Engineer: The target is a cytoplasmic protein from Candidatus Methanoperedenaceae, possibly a single domain of it.

Target sequence: MPVLKDIKQTIPELKPLLENDKVRLLDFKLQPGKKTAQHSHPDTAVYALNDQKLRFILPDDETKVVELKLGQAIWINAETHVVENIGKTEARGVVIELKK

Starting minibinder sequence: QLEIFQFSARPYSPEEAEALGEAYGGEENAEVFRALQYADGRSPYSRAVLDRMESDFLRMIEFAQREKGDQAAADRYKAYVREAFEQLRAQ

Predicted complex (target, then binder):
């Protein structure tokens, strides 16, 4: 059973839309050049609501850059990370955290 | 570790993209989302956007879990998503 730390986290860029015992839906908004605080997710799907370019930064400083077009989605296995918007515009999306 | 599976949905039409832009226009929409949900029970997302997002999430989950060889997880997560979007539409 995954630890429920994510339910207690407050990240201004991730605003809850809906939460139950199975999922948490979040509205994602991150200004260009900004980073989130480090935070944890269970298994997660992210849906891009505009064109955006994101850098995911792991605790060991491994990074991955993902470029998303409007309507593209990504799946991310449970992890802890920082998200940076390395694009030129506000990044918007919907995040679904899937509880086990 | 960073395991990312990327899925491409069909392109949005100009009309759909414009409607989406209205739904996510700045800081004001985040606040309106909370107020409108309590006042009239409506989501700030249009029905068309919700339907499209749900469909795309379901397809992405199926793709990602099948790539991992885990159809049971795919079925379970898709059920969670369907229920979540039904609840979201009711708001």

Analyst: All structures and binding outcomes discussed here are computed predictions, not measurements.

Engineer: The first variant makes Phe5Gln and Val49Leu in the binder. Phe5, in strand 1, grazes the target's Ala73 and Ile74, and Val49, in helix 3, has no lasting contact. How does it fare?

Analyst: It is predicted to be beneficial and becomes the working design. Gln5 rests against the target's Trp75 and hydrogen-bonds to it backbone to backbone. The binder's Leu49 reaches the target's Leu49, which binder Tyr24 largely releases. Strand pairing or the longer hydrophobic side chain could explain the gain.

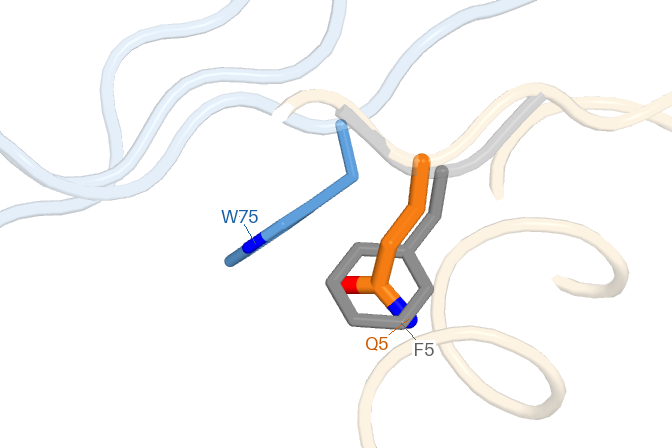
Phe5Gln beside Trp75, with the old side chain gray, the new one orange and target residues blue. Dashes in these pictures mark polar contacts in a single prediction; the description keeps to bonds found in a majority of the models.

Engineer: What about Phe85Glu with Gln87His, in helix 4? Phe85 lies against the target's Ile96, and Gln87 hydrogen-bonds to its Asn20.

Analyst: The calculation strongly disfavors the pair and cannot place the binder reliably. A charge facing hydrophobic Ile96 is plausibly costly, though losing Gln87 may matter too.

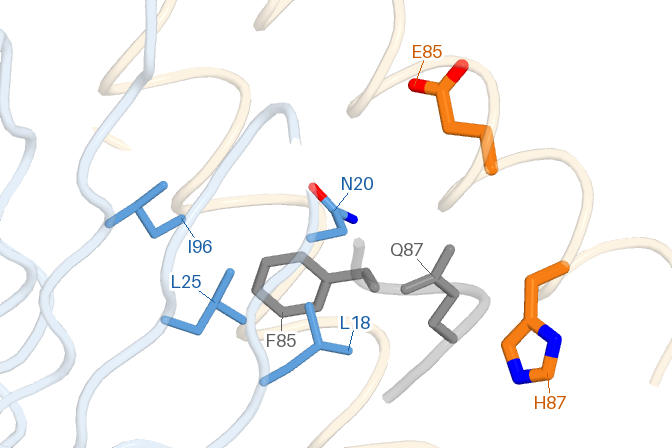
Gln87His and Phe85Glu laid onto the earlier design's pose, near target Leu18, Asn20, Leu25 and Ile96.

Engineer: Take Gln6Glu with Tyr77Met. Gln6, in strand 1, hydrogen-bonds to the target's Gln72 and Glu67 backbone and touches Leu68 and Ile74. Tyr77, in helix 4, hydrogen-bonds to target Asp43 and contacts Trp75 and Leu98.

Analyst: This comes out behind in the prediction. Glu6 keeps only Ile74, while Met77 retains the hydrophobic contacts without the Asp43 bond. Glutamate lacks glutamine's amide donor and methionine lacks tyrosine's hydroxyl, so lost hydrogen bonds are a likely cause.

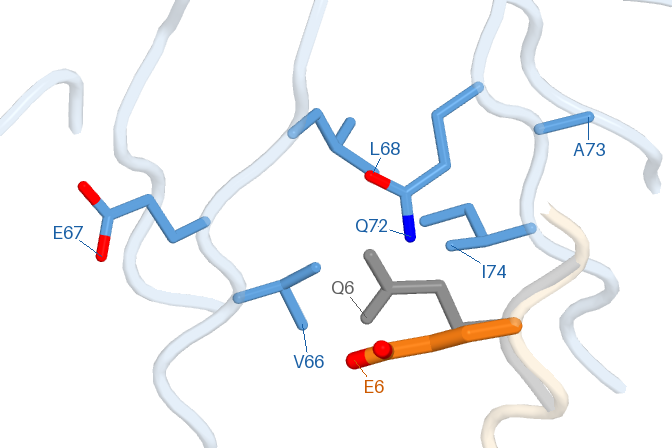
Gln6Glu among target Val66, Glu67, Leu68, Gln72, Ala73 and Ile74.

Engineer: And Ala17Asp with Ala64Phe? Ala17, in helix 1, brushes the target's Leu70, and Ala64, in helix 3, sits against its Trp75.

Analyst: Together they are predicted to be deleterious. Asp17 remains peripheral. Phe64 contacts target Ile74 and Trp75, but binder Leu2, Gln5 and Val81 lose contacts with Phe56, Trp75 and Ile96, respectively. The ring may crowd a close fit.

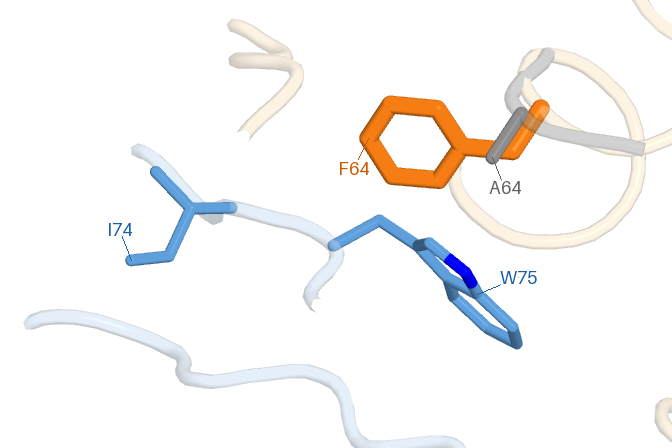
Ala64Phe beside target Ile74 and Trp75.

Engineer: Consider Glu83Leu with Phe85Val. In helix 4, Glu83 forms a salt bridge with the target's Lys22, and Phe85 meets its Ile96.

Analyst: That variant falls far behind in the prediction. Neither new residue holds a contact, and binder Gln87 loses its bond to Asn20. Leucine cannot form the salt bridge, and valine is probably too short to reach Ile96.

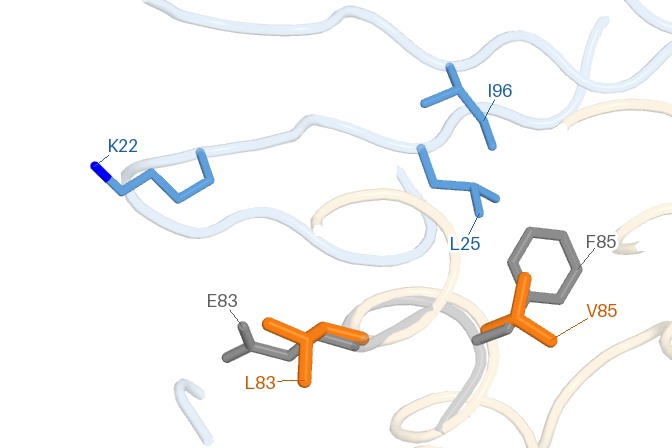
Phe85Val and Glu83Leu near target Lys22, Leu25 and Ile96.

Engineer: What of Tyr80Lys with Leu88Val, also in helix 4? Tyr80 covers the target's Lys22, Val23 and Leu98, while Leu88 skims its Leu17, Leu18 and Leu25.

Analyst: The calculation disfavors them. Lys80 still touches Lys22 and hydrogen-bonds to the target's Lys99 backbone, but leaves Val23 and Leu98. Val88 stays marginal. The new bond may be poor compensation for a ring covering hydrophobic surface.

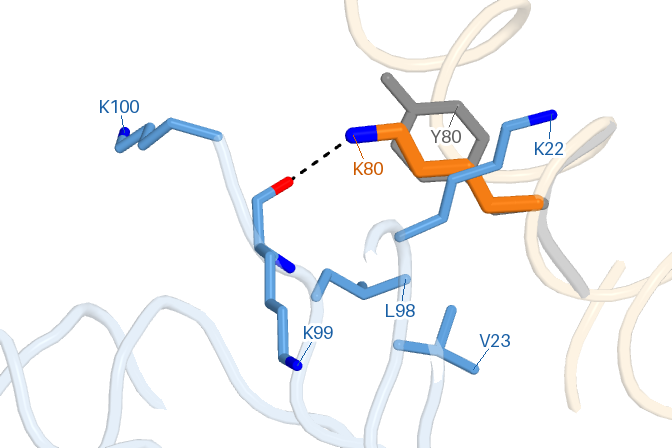
Tyr80Lys with target Lys22, Val23, Leu98, Lys99 and Lys100.

Engineer: How about Ile4Phe with Gln37Asp? Ile4, in strand 1, nestles among the target's Phe56, Lys64, Val66 and Ile74. Gln37, in helix 2, has no regular partner.

Analyst: They are predicted to be neutral, so the working design stands. Phe4 keeps those contacts and adds Ile76, while Asp37 stays free. Binder Leu2 loses Phe56 and Gln5 loses its packing against Trp75, perhaps offsetting the addition.

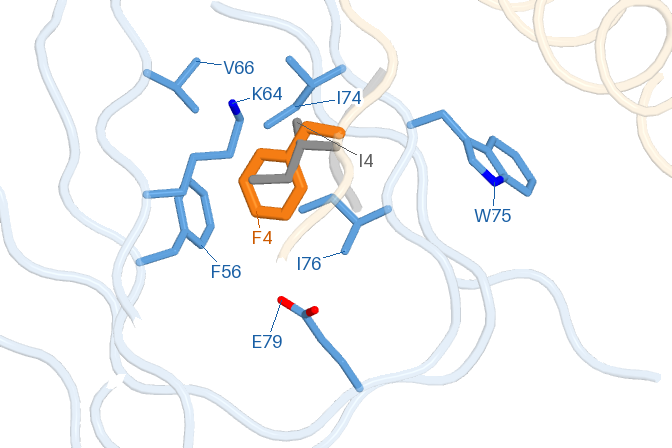
Ile4Phe amid target Phe56, Lys64, Val66, Ile74, Trp75, Ile76 and Glu79.

Engineer: Suppose Gln6Met accompanies Leu88Val. Gln6 has its hydrogen bonds to target Glu67 and Gln72, and Leu88 its faint leucine contacts.

Analyst: The prediction is level with the working design. Met6 forfeits the bonds but, unlike glutamate, keeps both Leu68 and Ile74, so packing may suffice there. Val88 settles against target Leu18. Its tolerance here points to Tyr80Lys as the likelier problem in the earlier pairing.

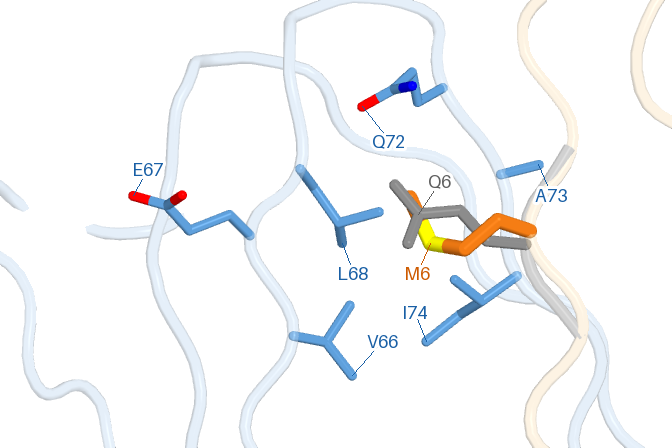
Gln6Met among target Val66, Glu67, Leu68, Gln72, Ala73 and Ile74.

Engineer: And Phe33Tyr with Pro44Asp? Phe33, in helix 2, just reaches the target's Arg92, and Pro44, in a loop, leans on its Leu17.

Analyst: The calculation favors neither version. Neither replacement keeps a target contact, which suggests the original ones contribute little.

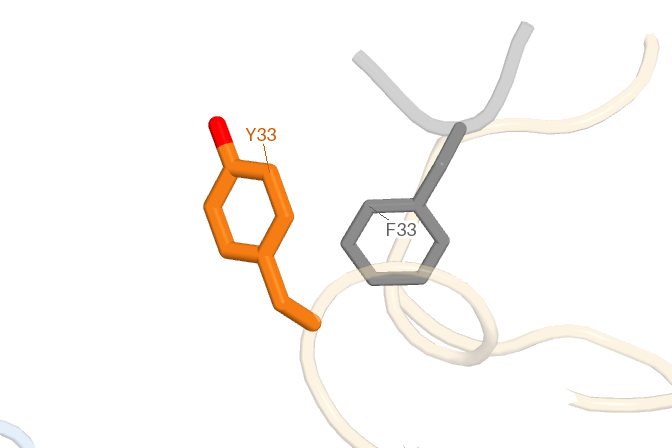
Phe33Tyr, with the old binder laid onto the new pose and no target residue close enough to draw.

Engineer: Take Met60Ala with Tyr77Met. Met60, in helix 3, spans the target's Ala45, Ala73, Ile74 and Trp75. Tyr77 bonds to Asp43 beside Trp75 and Leu98.

Analyst: This is predicted to be strongly deleterious. Ala60 only grazes Ala73, and Met77 again lacks the Asp43 bond. The drop exceeds that of the other Tyr77Met variant, suggesting that alanine leaves a hydrophobic gap, although neither substitution appears alone.

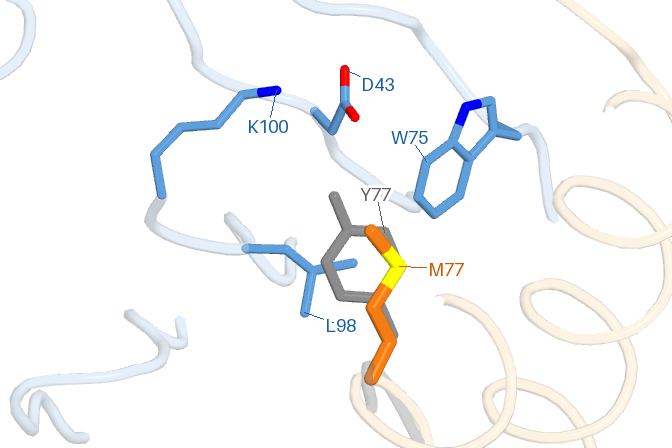
Tyr77Met near target Asp43, Trp75, Leu98 and Lys100.

Engineer: What about Tyr24Leu with Tyr80Ala? Tyr24, in a loop, lightly touches the target's Leu49, and Tyr80 lies over its Lys22, Val23 and Leu98.

Analyst: The pair is heavily disfavored by the calculation. Leu24 engages target Leu49. Ala80 keeps Lys22 and Val23, and its backbone hydrogen-bonds to Asn20, but it loses Leu98, as lysine does. Binder Arg76 also approaches the like-charged Lys22. The missing ring at position 80 is a plausible cause.

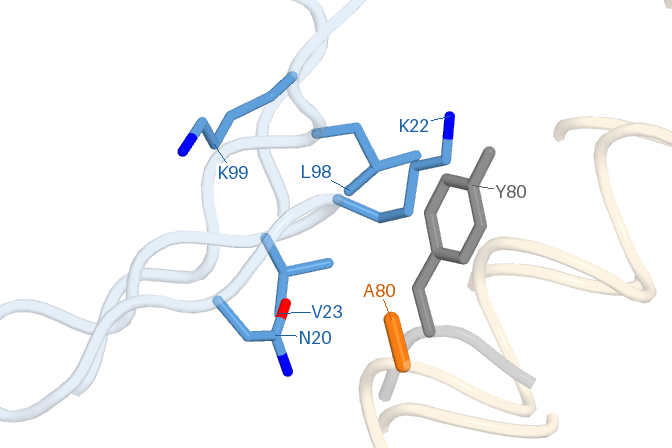
Tyr80Ala with target Asn20, Lys22, Val23, Leu98 and Lys99.

Engineer: How do Ser8Thr and Tyr24Phe fare? Both sit in loops, Ser8 hydrogen-bonding to the target's Gln72 and Tyr24 brushing its Leu49.

Analyst: They come out about even in the prediction. Thr8 loses the bond, while Phe24 lies against target Leu49 and Arg92. The changes may cancel, or both may be minor.

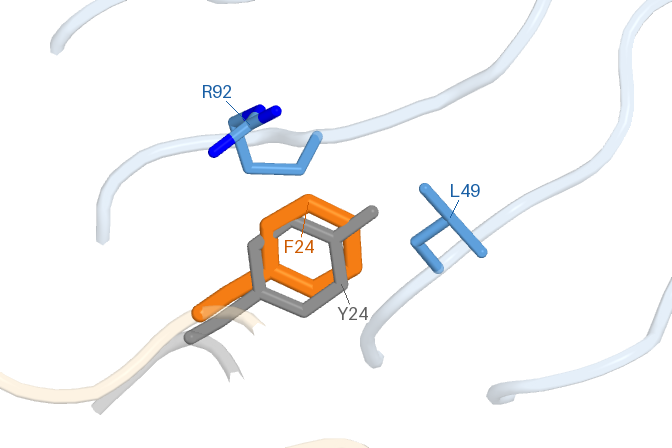
Tyr24Phe beside target Leu49 and Arg92.

Engineer: And the loop substitutions Phe7Ser and Tyr45Arg? Phe7 pairs its backbone with the target's Ala73. Tyr45 contacts target Leu17 and Val94 and hydrogen-bonds to Asp27.

Analyst: The predicted effect is neutral. Ser7 preserves the backbone pairing, which needs no ring, and adds hydrogen bonds with Gln72 and Ala73. Arg45 disengages, but binder Phe33 picks up Leu17, possibly compensating.

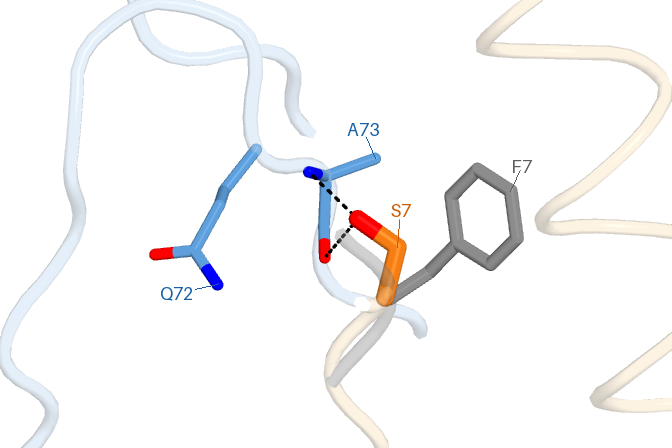
Phe7Ser beside target Gln72 and Ala73.

Engineer: Consider Glu3Tyr with Leu88Met. Glu3, in strand 1, hydrogen-bonds to the target's Asn77, and Leu88 skims its Leu17, Leu18 and Leu25.

Analyst: The calculation finds little difference. Tyr3 contacts Trp75 and Asn77, pairing with the latter's backbone, and Met88 engages those leucines more firmly. Binder Gln5 loses its packing against Trp75. The contacts don't explain the absence of a gain.

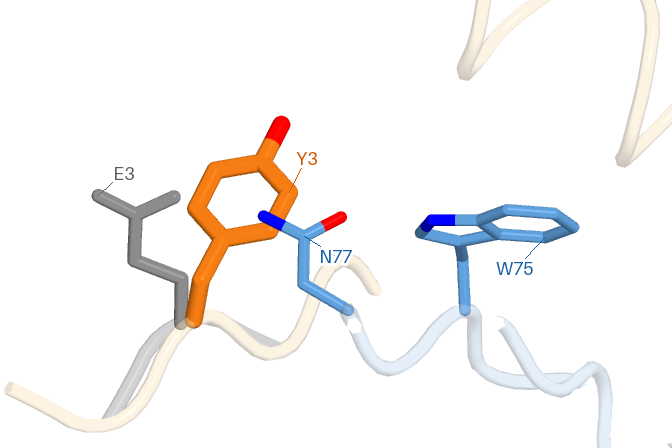
Glu3Tyr beside target Trp75 and Asn77.

Engineer: What about Tyr77Asn with Phe85Ser? Tyr77 links the target's Asp43, Trp75 and Leu98, and Phe85 covers its Ile96.

Analyst: This comes out far behind in the prediction. Asn77 keeps only Leu98, Ser85 has no lasting contact, and binder Ile61 leaves Trp75. Small polar residues probably cannot fill the space of these rings.

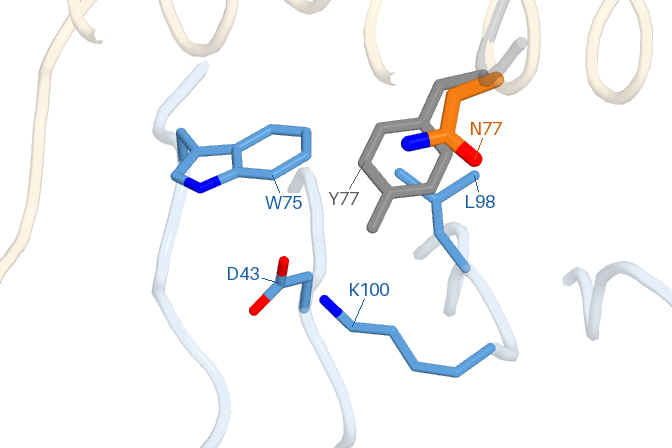
Tyr77Asn near target Asp43, Trp75, Leu98 and Lys100.

Engineer: And Ala84Gln with Phe85Met? Ala84, in helix 4, sits just within reach of the target's Leu18, Val23 and Leu25, with Phe85 against Ile96.

Analyst: They are predicted to be severely deleterious, and the binder's placement is uncertain. Glutamine may crowd a hydrophobic spot. Every Phe85 replacement also accompanies a large drop, implicating the ring, though always alongside another substitution.

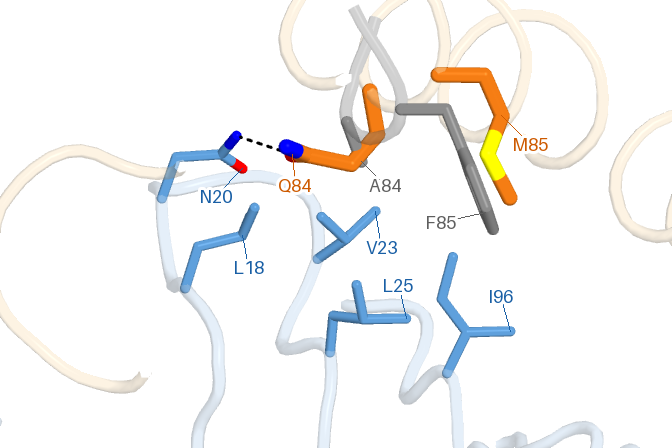
Ala84Gln and Phe85Met near target Leu18, Asn20, Val23, Leu25 and Ile96.

Engineer: Take Asn29Asp with Met60Val. Asn29, in helix 2, has no stable target contact, while Met60 touches the target's Ala45, Ala73, Ile74 and Trp75.

Analyst: The calculation favors this variant, which becomes the working design. Asp29 stays free. Val60 gives up Ala45 but holds the rest, unlike alanine. Binder Ile61 gains Leu98 and Tyr24 regains target Leu49, though Leu2, Gln5 and Pro44 each shed some packing. Compact valine may let the helix seat better, but Asp29 could contribute indirectly.

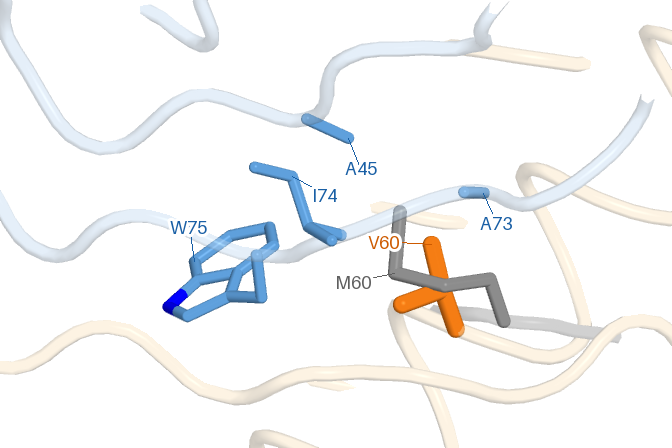
Met60Val with target Ala45, Ala73, Ile74 and Trp75.

Engineer: How about Leu49Val with Ala64Leu, in helix 3? The binder's Leu49 now only grazes the target's Leu49, and Ala64 rests on its Trp75.

Analyst: The pair is disfavored by the calculation. Val49 loses touch, Leu64 still meets Trp75, and binder Phe57 loses target Val46. As with phenylalanine, bulk at position 64 may disturb the fit, although the reversion at 49 could also cost something.

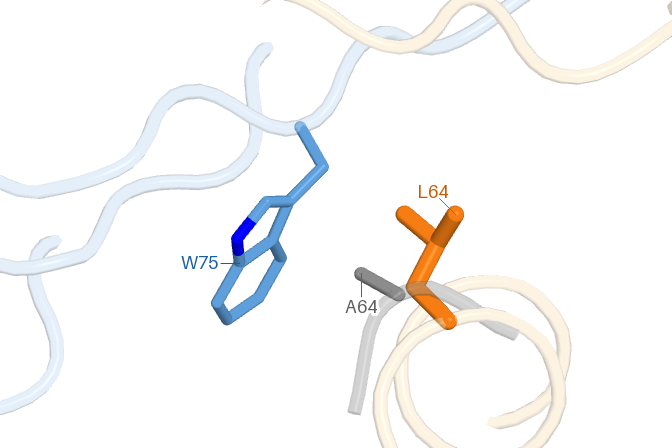
Ala64Leu beside target Trp75.

Engineer: Which design is best overall?

Analyst: The one carrying Phe5Gln, Val49Leu, Asn29Asp and Met60Val. It comes out ahead of the start in the prediction, with a confidently modelled interface.

Its sequence is: QLEIQQFSARPYSPEEAEALGEAYGGEEDAEVFRALQYADGRSPYSRALLDRMESDFLRVIEFAQREKGDQAAADRYKAYVREAFEQLRAQ

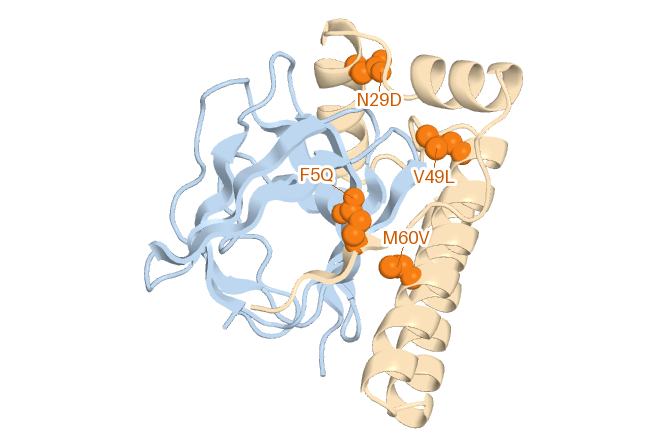
The final complex, with the target pale blue, the binder pale orange and side chains that differ from the start as orange spheres.

Engineer: What does this target want from a binder?

Analyst: The predictions favor hydrophobic coverage of its strands, edged with hydrogen bonds. In helix 3, binder Met53 and Phe57 cover target Tyr47 and Val94, with Phe57 also reaching Ile96, though neither is varied here. Val60, Ile61 and Ala64 surround target Trp75. Position 60 seems to suit a compact hydrophobic residue larger than alanine, and position 64 a small one.

In helix 4, the predictions favor keeping the aromatics: Tyr77 for target Asp43, Trp75 and Leu98, Tyr80 for Lys22, Val23 and Leu98, and Phe85, although its Ile96 contact is not prominent in the final model. Binder positions 4, 6 and 88 tolerate the hydrophobic alternatives tried.

Because substitutions come in pairs, individual effects remain inferences. On that basis, the predictions argue against replacing those helix 4 rings, enlarging Ala64 or Ala84, shrinking position 60 to alanine, or putting a negative charge at position 6 or 85.